Nanobody design against a ribbon-helix-helix antitoxin

The target was a ribbon-helix-helix domain protein from FCB group bacteria, the antitoxin component of a toxin-antitoxin system. The site was a helical surface mixing charged and hydrophobic side chains.

Target sequence: MNKQMKYLVEGITKDIIAYLMEDNRCDLSTALKEFYNSETFAKLSDESTGLYIESSAYVYEMLKGELKFGEI

Starting nanobody: QVQLVESGGGLVQAGGSLRLSCAASGSTFGWVAVGWYRQAPGKQRELVAAITSFGLPFYADSVKGRFTISRDNAKNTVYLQMNSLKPGDTAVYYCNLLQIRNGKLREYWGQGTQVTVSS

Computed backbone of the complex, before any changes:
């Protein structure tokens, strides 16, 4: 993973964990496990998808769709 | 399999400092986060700090500004620097590792290390 991708993925992850904790009123442990177990994270960390260049809001909408309907 | 060994616990006076270490061994490929949990007698285990494989740290509100999580990838070791310790920090501290393997989240725990903060 190159330095630019690492930086972008890190920023998005920070925001998504905060969004999950606020929206679902869950603790940090729950938010981390929910995110890392998601297909959205798998795509975010996959260099070939390019998802890491999108906004945190865009990625979070994908995650919410996945969790609600089992689809990304 | 992953094995986690904690060290660095002990007895310290309030206001003091301790540094916990969590050494990981075995098949750690695909790890995504290492966390420090604590459990005081009669209380539920709680996550106090975590660090991702990218180096992003997270902290519980109760320890922000006092605890620092860091890692040394060359040693496969994660550290918890605990400063300005309070009697309320007294607990068994456990290291936890999250790993993605074959598309599944795996969770591993260490044996725990006792931290006792006297007034």
């Amino acid at each position: 993973m190159n330095k630019q991708m690492k930086y972008l993925v890190e920023g998005i992850t920070k925001d998504i964990i905060a969004y999950l904790m606020e929206d679902n009123r869950c603790d940090l442990s729950t938010a981390l496990k929910e995110f890392y177990n998601s297909e959205t994270f798998a795509k975010l960390s996959d260099e070939s998808t390019g998802l890491y260049i999108e906004s945190s809001a865009y990625v979070y909408e994908m995650l919410k769709g996945e969790l609600k309907f089992g689809e990304i | 399999q992953v094995q986690l060994v904690e060290s660095g616990g002990g007895l310290v006076q309030a206001g003091g400092s301790l540094r916990l270490s969590c050494a990981a061994s075995g098949s750690t490929f695909g790890w995504v986060a290492v966390g420090w949990y604590r459990q005081a007698p009669g209380k539920q285990r709680e996550l106090v700090a975590a660090i991702t494989s990218f180096g992003l740290p997270f902290y519980a509100d109760s320890v922000k500004g006092r605890f620092t999580i860091s890692r040394d990838n060359a040693k496969n070791t994660v550290y918890l620097q605990m400063n300005s310790l309070k009697p309320g920090d007294t607990a068994v501290y456990y290291c936890n590792l999250l790993q993605i393997r074959n598309g599944k989240l795996r969770e591993y725990w260490g044996q725990g290390t006792q931290v006792t903060v006297s007034s």

Residues are numbered sequentially along each chain, without an antibody numbering scheme. All structures and outcomes here are model predictions that have not been checked by experiment. Each mutant was built from, and compared with, the working design, meaning the best one up to that point. Mutated residues always belong to the nanobody.

1. Tyr59Trp, in CDR2, left computed binding about level. Tyrosine only grazed target Leu28, and tryptophan did the same, so the larger ring apparently found nothing more to cover. The mutation was not kept.

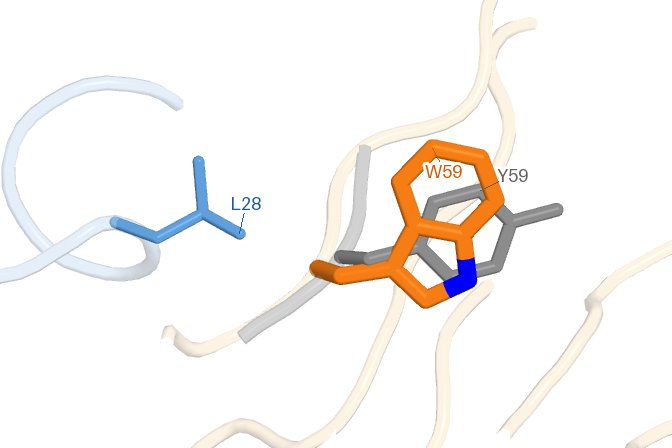
Tyr59Trp beside target Leu28, with the old side chain in gray, the new one in orange and target residues in blue. Here and below, any dashes link polar atoms that lie close in one sampled model; only those that persist from model to model count as bonds in the text.

2. Val32Ile, in CDR1, underperformed in silico. Valine had rested against target Tyr36, whereas the mutant could not be placed reliably on the target. Isoleucine adds only one carbon, which suggests a snug fit with little room to spare. Val32 stayed.

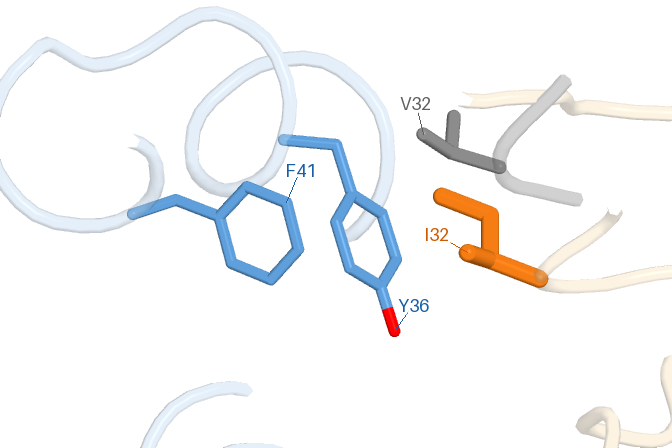
Val32Ile with target Tyr36 and Phe41.

3. With Glu107Val, in CDR3, computed binding fell sharply. The glutamate had formed a salt bridge with target Lys33, and the mutant had no dependable binding position. Valine is short and uncharged, so loss of that pairing was the likely cause.

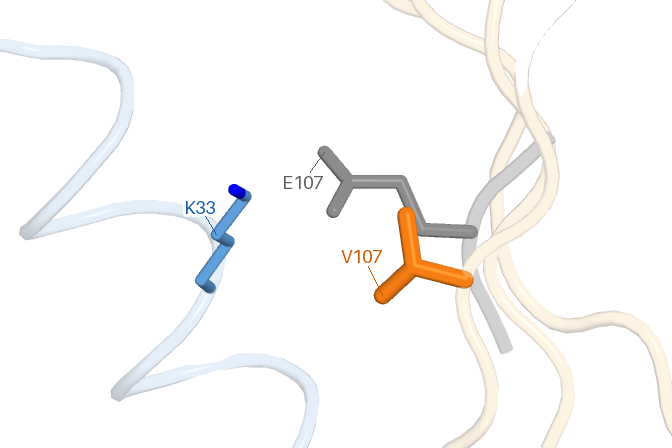
Glu107Val with target Lys33.

4. Ile100Leu and Glu107Arg, made together in CDR3, underperformed by a wide margin. Ile100 had only brushed target Tyr36, while Glu107 had paired with target Lys33. The mutant's placement was uncertain. Replacing an attraction to lysine with a like charge could explain the drop, in line with mutant 3, but the effect of Leu100 could not be separated out.

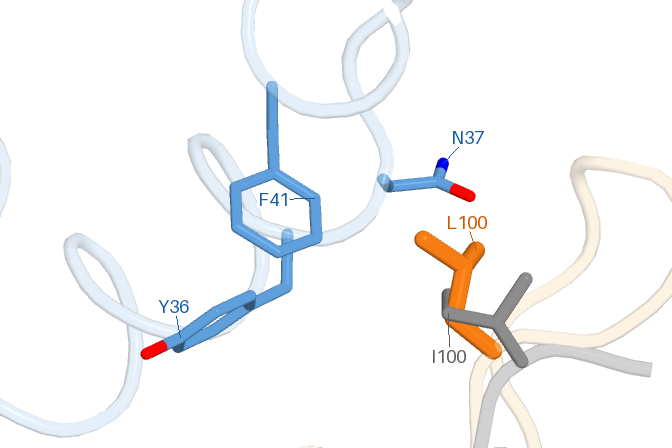
Ile100Leu with target Tyr36, Asn37 and Phe41, the mutant overlaid on the earlier design's pose.

5. Leu105Glu, in CDR3, lowered computed binding. Leucine had lain against target Lys33 and Asn37, and no trustworthy complex emerged with glutamate. An acid near a lysine can look attractive, but lysine also has a long hydrocarbon stem, and this position probably served better as nonpolar cover for it.

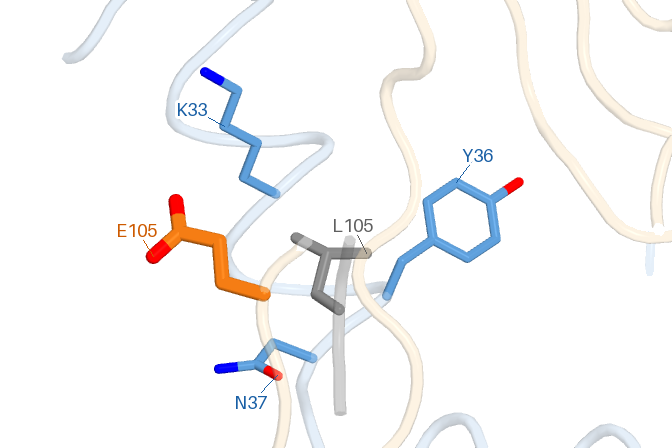
Leu105Glu with target Lys33, Tyr36 and Asn37, the mutant overlaid on the earlier design's pose.

6. Computed binding dropped steeply with Leu98Glu, also in CDR3. This leucine too had leaned on target Lys33, and the mutant did not settle into a clear binding arrangement. Glutamate probably gave up hydrophobic contact and was costly to bury, with Glu107 already supplying the lysine's counter-charge. The starting nanobody remained the working design.

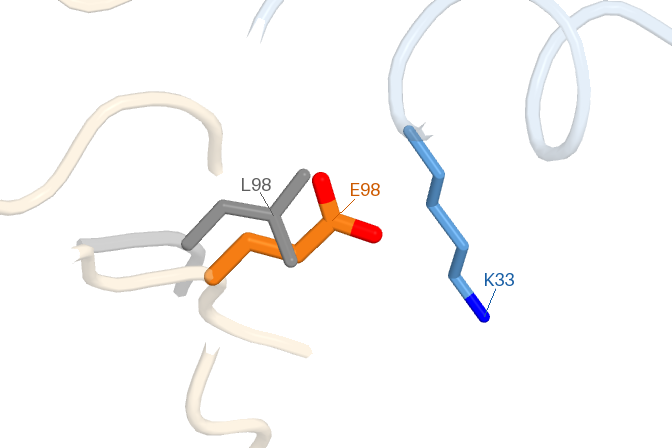
Leu98Glu with target Lys33.

7. Phe54Gly in CDR2, combined with Arg106Tyr in CDR3, strongly outperformed the working design in silico. Phenylalanine had covered target Met1, Lys6 and Val9, while glycine made only glancing contact with Lys6 and Glu10. Nearby, the nanobody's Thr52 gained a hydrogen bond to target Glu10. Position 106 had no consistent target contact with either side chain. Removing the ring may have let CDR2 sit better against the helix, although this mutant alone could not divide the credit. Both mutations were carried forward.

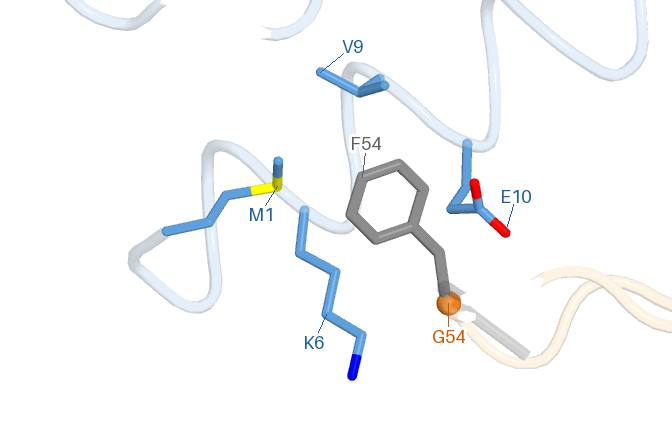
Phe54Gly with target Met1, Lys6, Val9 and Glu10.

8. Phe58Leu, in CDR2, raised computed binding. Phenylalanine had reached target Lys14, Ile17, Leu28 and Leu32, and leucine kept only the contacts with Leu28 and Leu32. Meanwhile, the nanobody's Ile100 came to rest on target Phe41. A somewhat smaller hydrophobic side chain may have let the nanobody seat more closely elsewhere. Leu58 joined the working design.

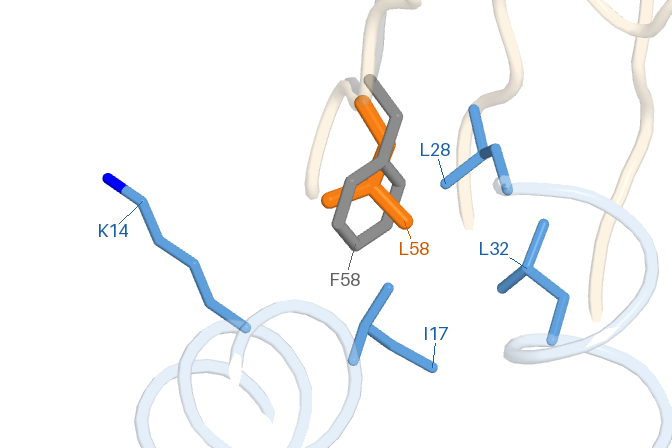
Phe58Leu with target Lys14, Ile17, Leu28 and Leu32.

9. Gly54Asn underperformed in silico. Where glycine had skimmed target Lys6 and Glu10, asparagine pressed against Glu10. That added contact does not explain the decline, though the loop may have needed glycine's small size or backbone freedom. Gly54 was retained.

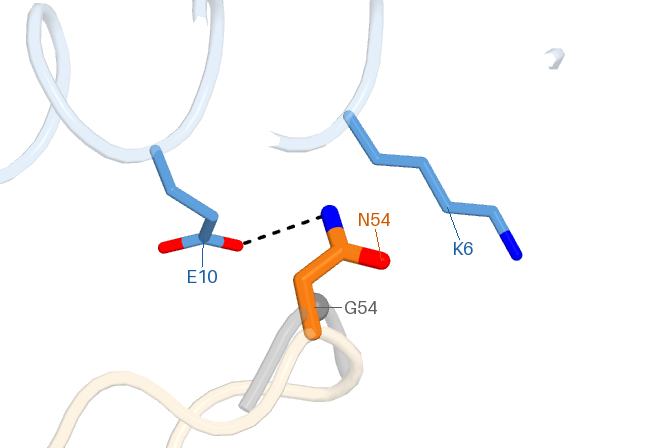
Gly54Asn with target Lys6 and Glu10.

10. Thr52Ser, in CDR2, sent computed binding far down. Threonine's hydrogen bond to target Glu10 disappeared, and serine made only faint contact with Glu10 and Tyr36. Both residues carry a hydroxyl, so threonine's methyl group probably helped hold it in the bonding orientation.

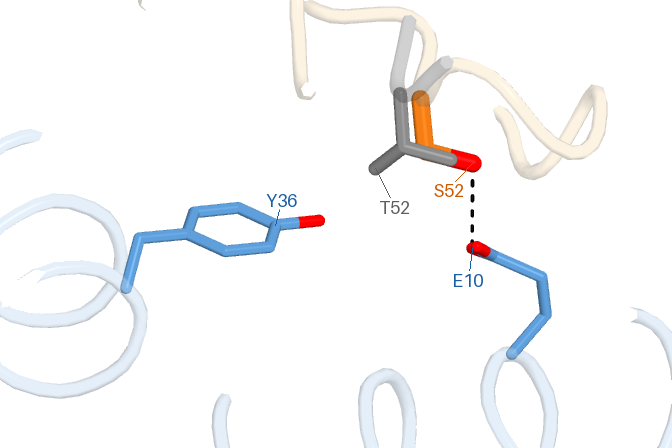
Thr52Ser with target Glu10 and Tyr36.

11. Gly54Phe, a return to the starting residue, reduced computed binding. The ring regained its contacts with target Met1, Lys6 and Val9, but the nanobody's Thr52 lost its hydrogen bond to target Glu10. Since Tyr106 was still present, this showed that glycine helped in its own right, apparently by permitting a bond worth more than the ring's packing. The reversal was discarded.

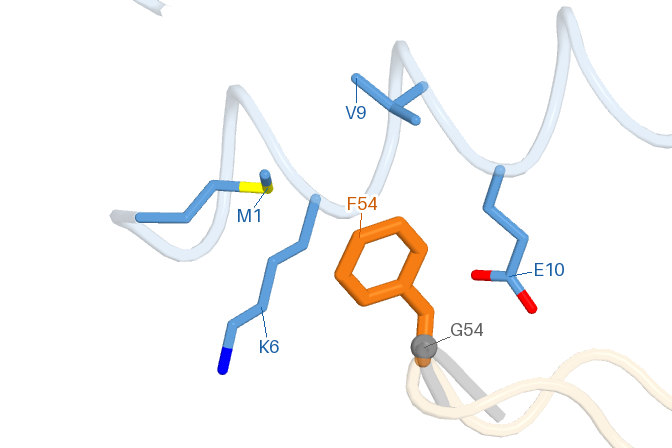
Gly54Phe with target Met1, Lys6, Val9 and Glu10.

12. Leu58Val underperformed heavily in silico. Leucine had nestled against target Leu28 and Leu32, while the valine mutant's position on the target was unresolved. Valine is shorter and branches next to the backbone, so it may have failed to reach this patch. Of the residues tried here, the middle-sized leucine fared best.

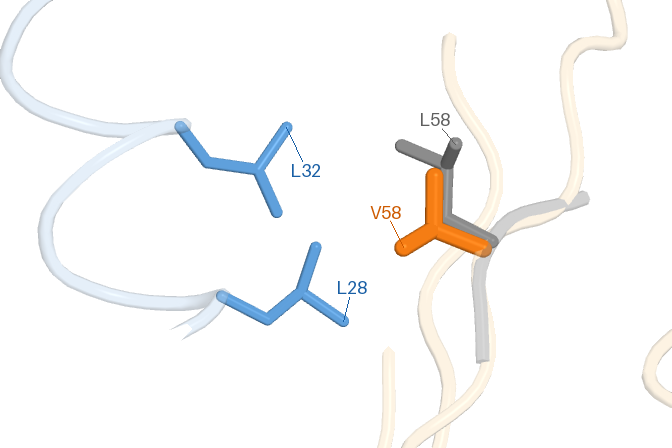
Leu58Val with target Leu28 and Leu32, the mutant overlaid on the earlier design's pose.

13. A large fall in computed binding followed Gly54Arg. Glycine had sat lightly by target Lys6 and Glu10, and arginine gave no credible docked structure. Although it could in principle pair with Glu10, its bulk probably disturbed the loop, and its charge may have been unwelcome near Lys6.

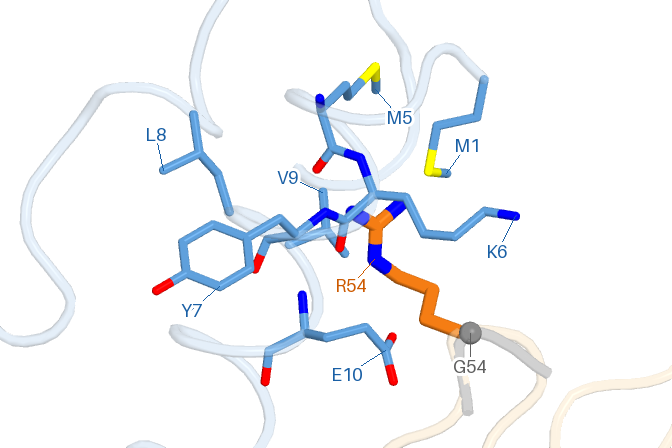
Gly54Arg with target Met1, Met5, Lys6, Tyr7, Leu8, Val9 and Glu10, the mutant overlaid on the earlier design's pose.

14. Ser53Asp, in CDR2, outperformed the working design in silico. Serine had made no lasting target contact, whereas aspartate formed a salt bridge with target Lys6. It also lay near the like-charged target Glu10, but the attraction seemingly outweighed that repulsion. Asp53 was carried forward.

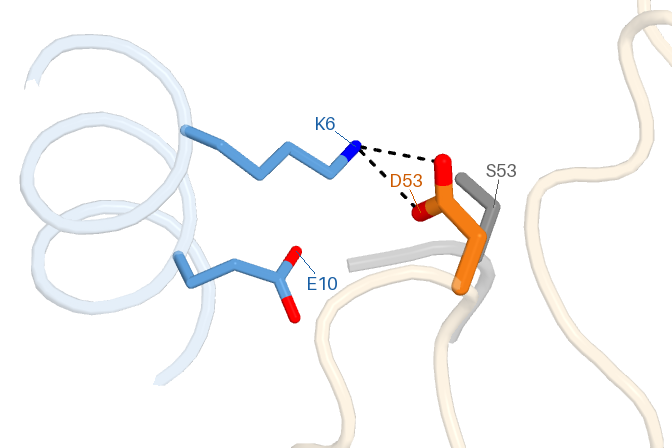
Ser53Asp with target Lys6 and Glu10.

15. Computed binding went down substantially with Gly54Ser. In the working design, glycine's backbone now hydrogen-bonded to target Glu10, while serine merely grazed Lys6 and Glu10. The nanobody's Thr52 lost its bond to Glu10, and Asp53 lost both its bridge to Lys6 and its closeness to Glu10. A new contact between the nanobody's Leu56 and Glu10 did not compensate. Even a small side chain appeared to displace the loop, so Gly54 stayed.

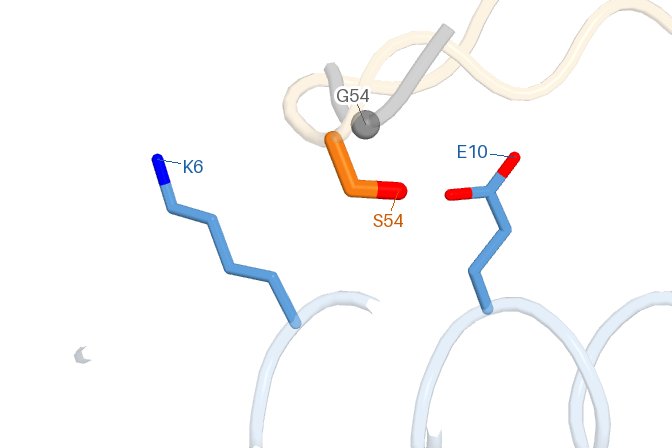
Gly54Ser with target Lys6 and Glu10.

16. Thr52Glu in CDR2, together with Leu105Asp in CDR3, greatly underperformed in silico. Threonine had hydrogen-bonded to target Glu10, and leucine had covered target Lys33 and Asn37. The mutant could not be positioned with any certainty. Glu52 would put one acid against another, and Asp105 echoed mutant 5, so either or both could have been responsible.

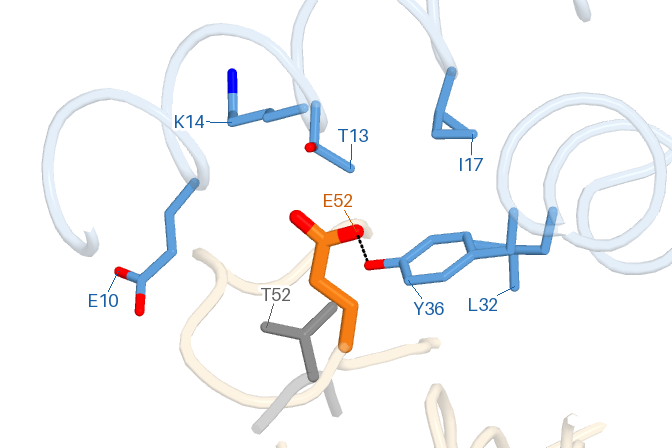
Thr52Glu with target Glu10, Thr13, Lys14, Ile17, Leu32 and Tyr36.

The best design overall was mutant 14, carrying Ser53Asp, Phe54Gly, Phe58Leu and Arg106Tyr. It far outperformed the starting nanobody in silico, and its interface was predicted with confidence.

Final nanobody: QVQLVESGGGLVQAGGSLRLSCAASGSTFGWVAVGWYRQAPGKQRELVAAITDGGLPLYADSVKGRFTISRDNAKNTVYLQMNSLKPGDTAVYYCNLLQIRNGKLYEYWGQGTQVTVSS

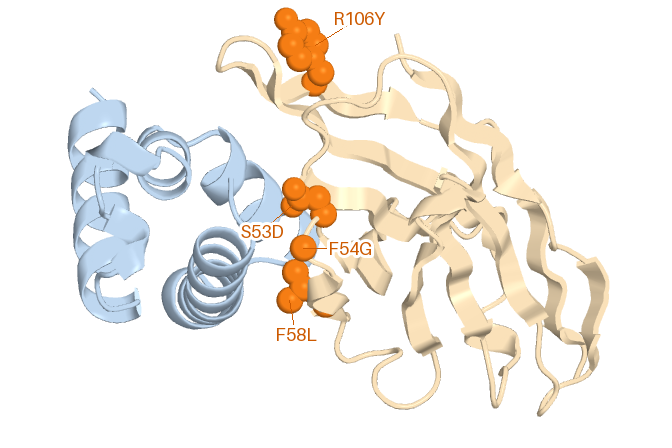
The whole final complex, with the target in pale blue, the nanobody in pale orange and side chains that differ from the start as orange spheres.

For this target, the predictions favored a compact, polar CDR2 segment facing target Lys6 and Glu10: Thr52 for a side-chain hydrogen bond, Asp53 for a salt bridge, and Gly54 for a close backbone approach. Target Lys33 was best served by one acid, Glu107, with Leu98 and Leu105 providing nonpolar cover. Hydrophobic contacts were favored at particular sizes, with valine at 32 against target Tyr36 and leucine at 58 against target Leu28.

The modelled interface also included Tyr37 and Leu47 around target Ser29, Leu56 on target Thr13 and Lys14, and Ile100 on target Phe41, although none was mutated on its own. Tyr106 had no demonstrated role. The predictions argued against side chains at 54, serine at 52, isoleucine at 32, shortening 58 to valine, acids at 98 or 105, and giving up the negative charge at 107.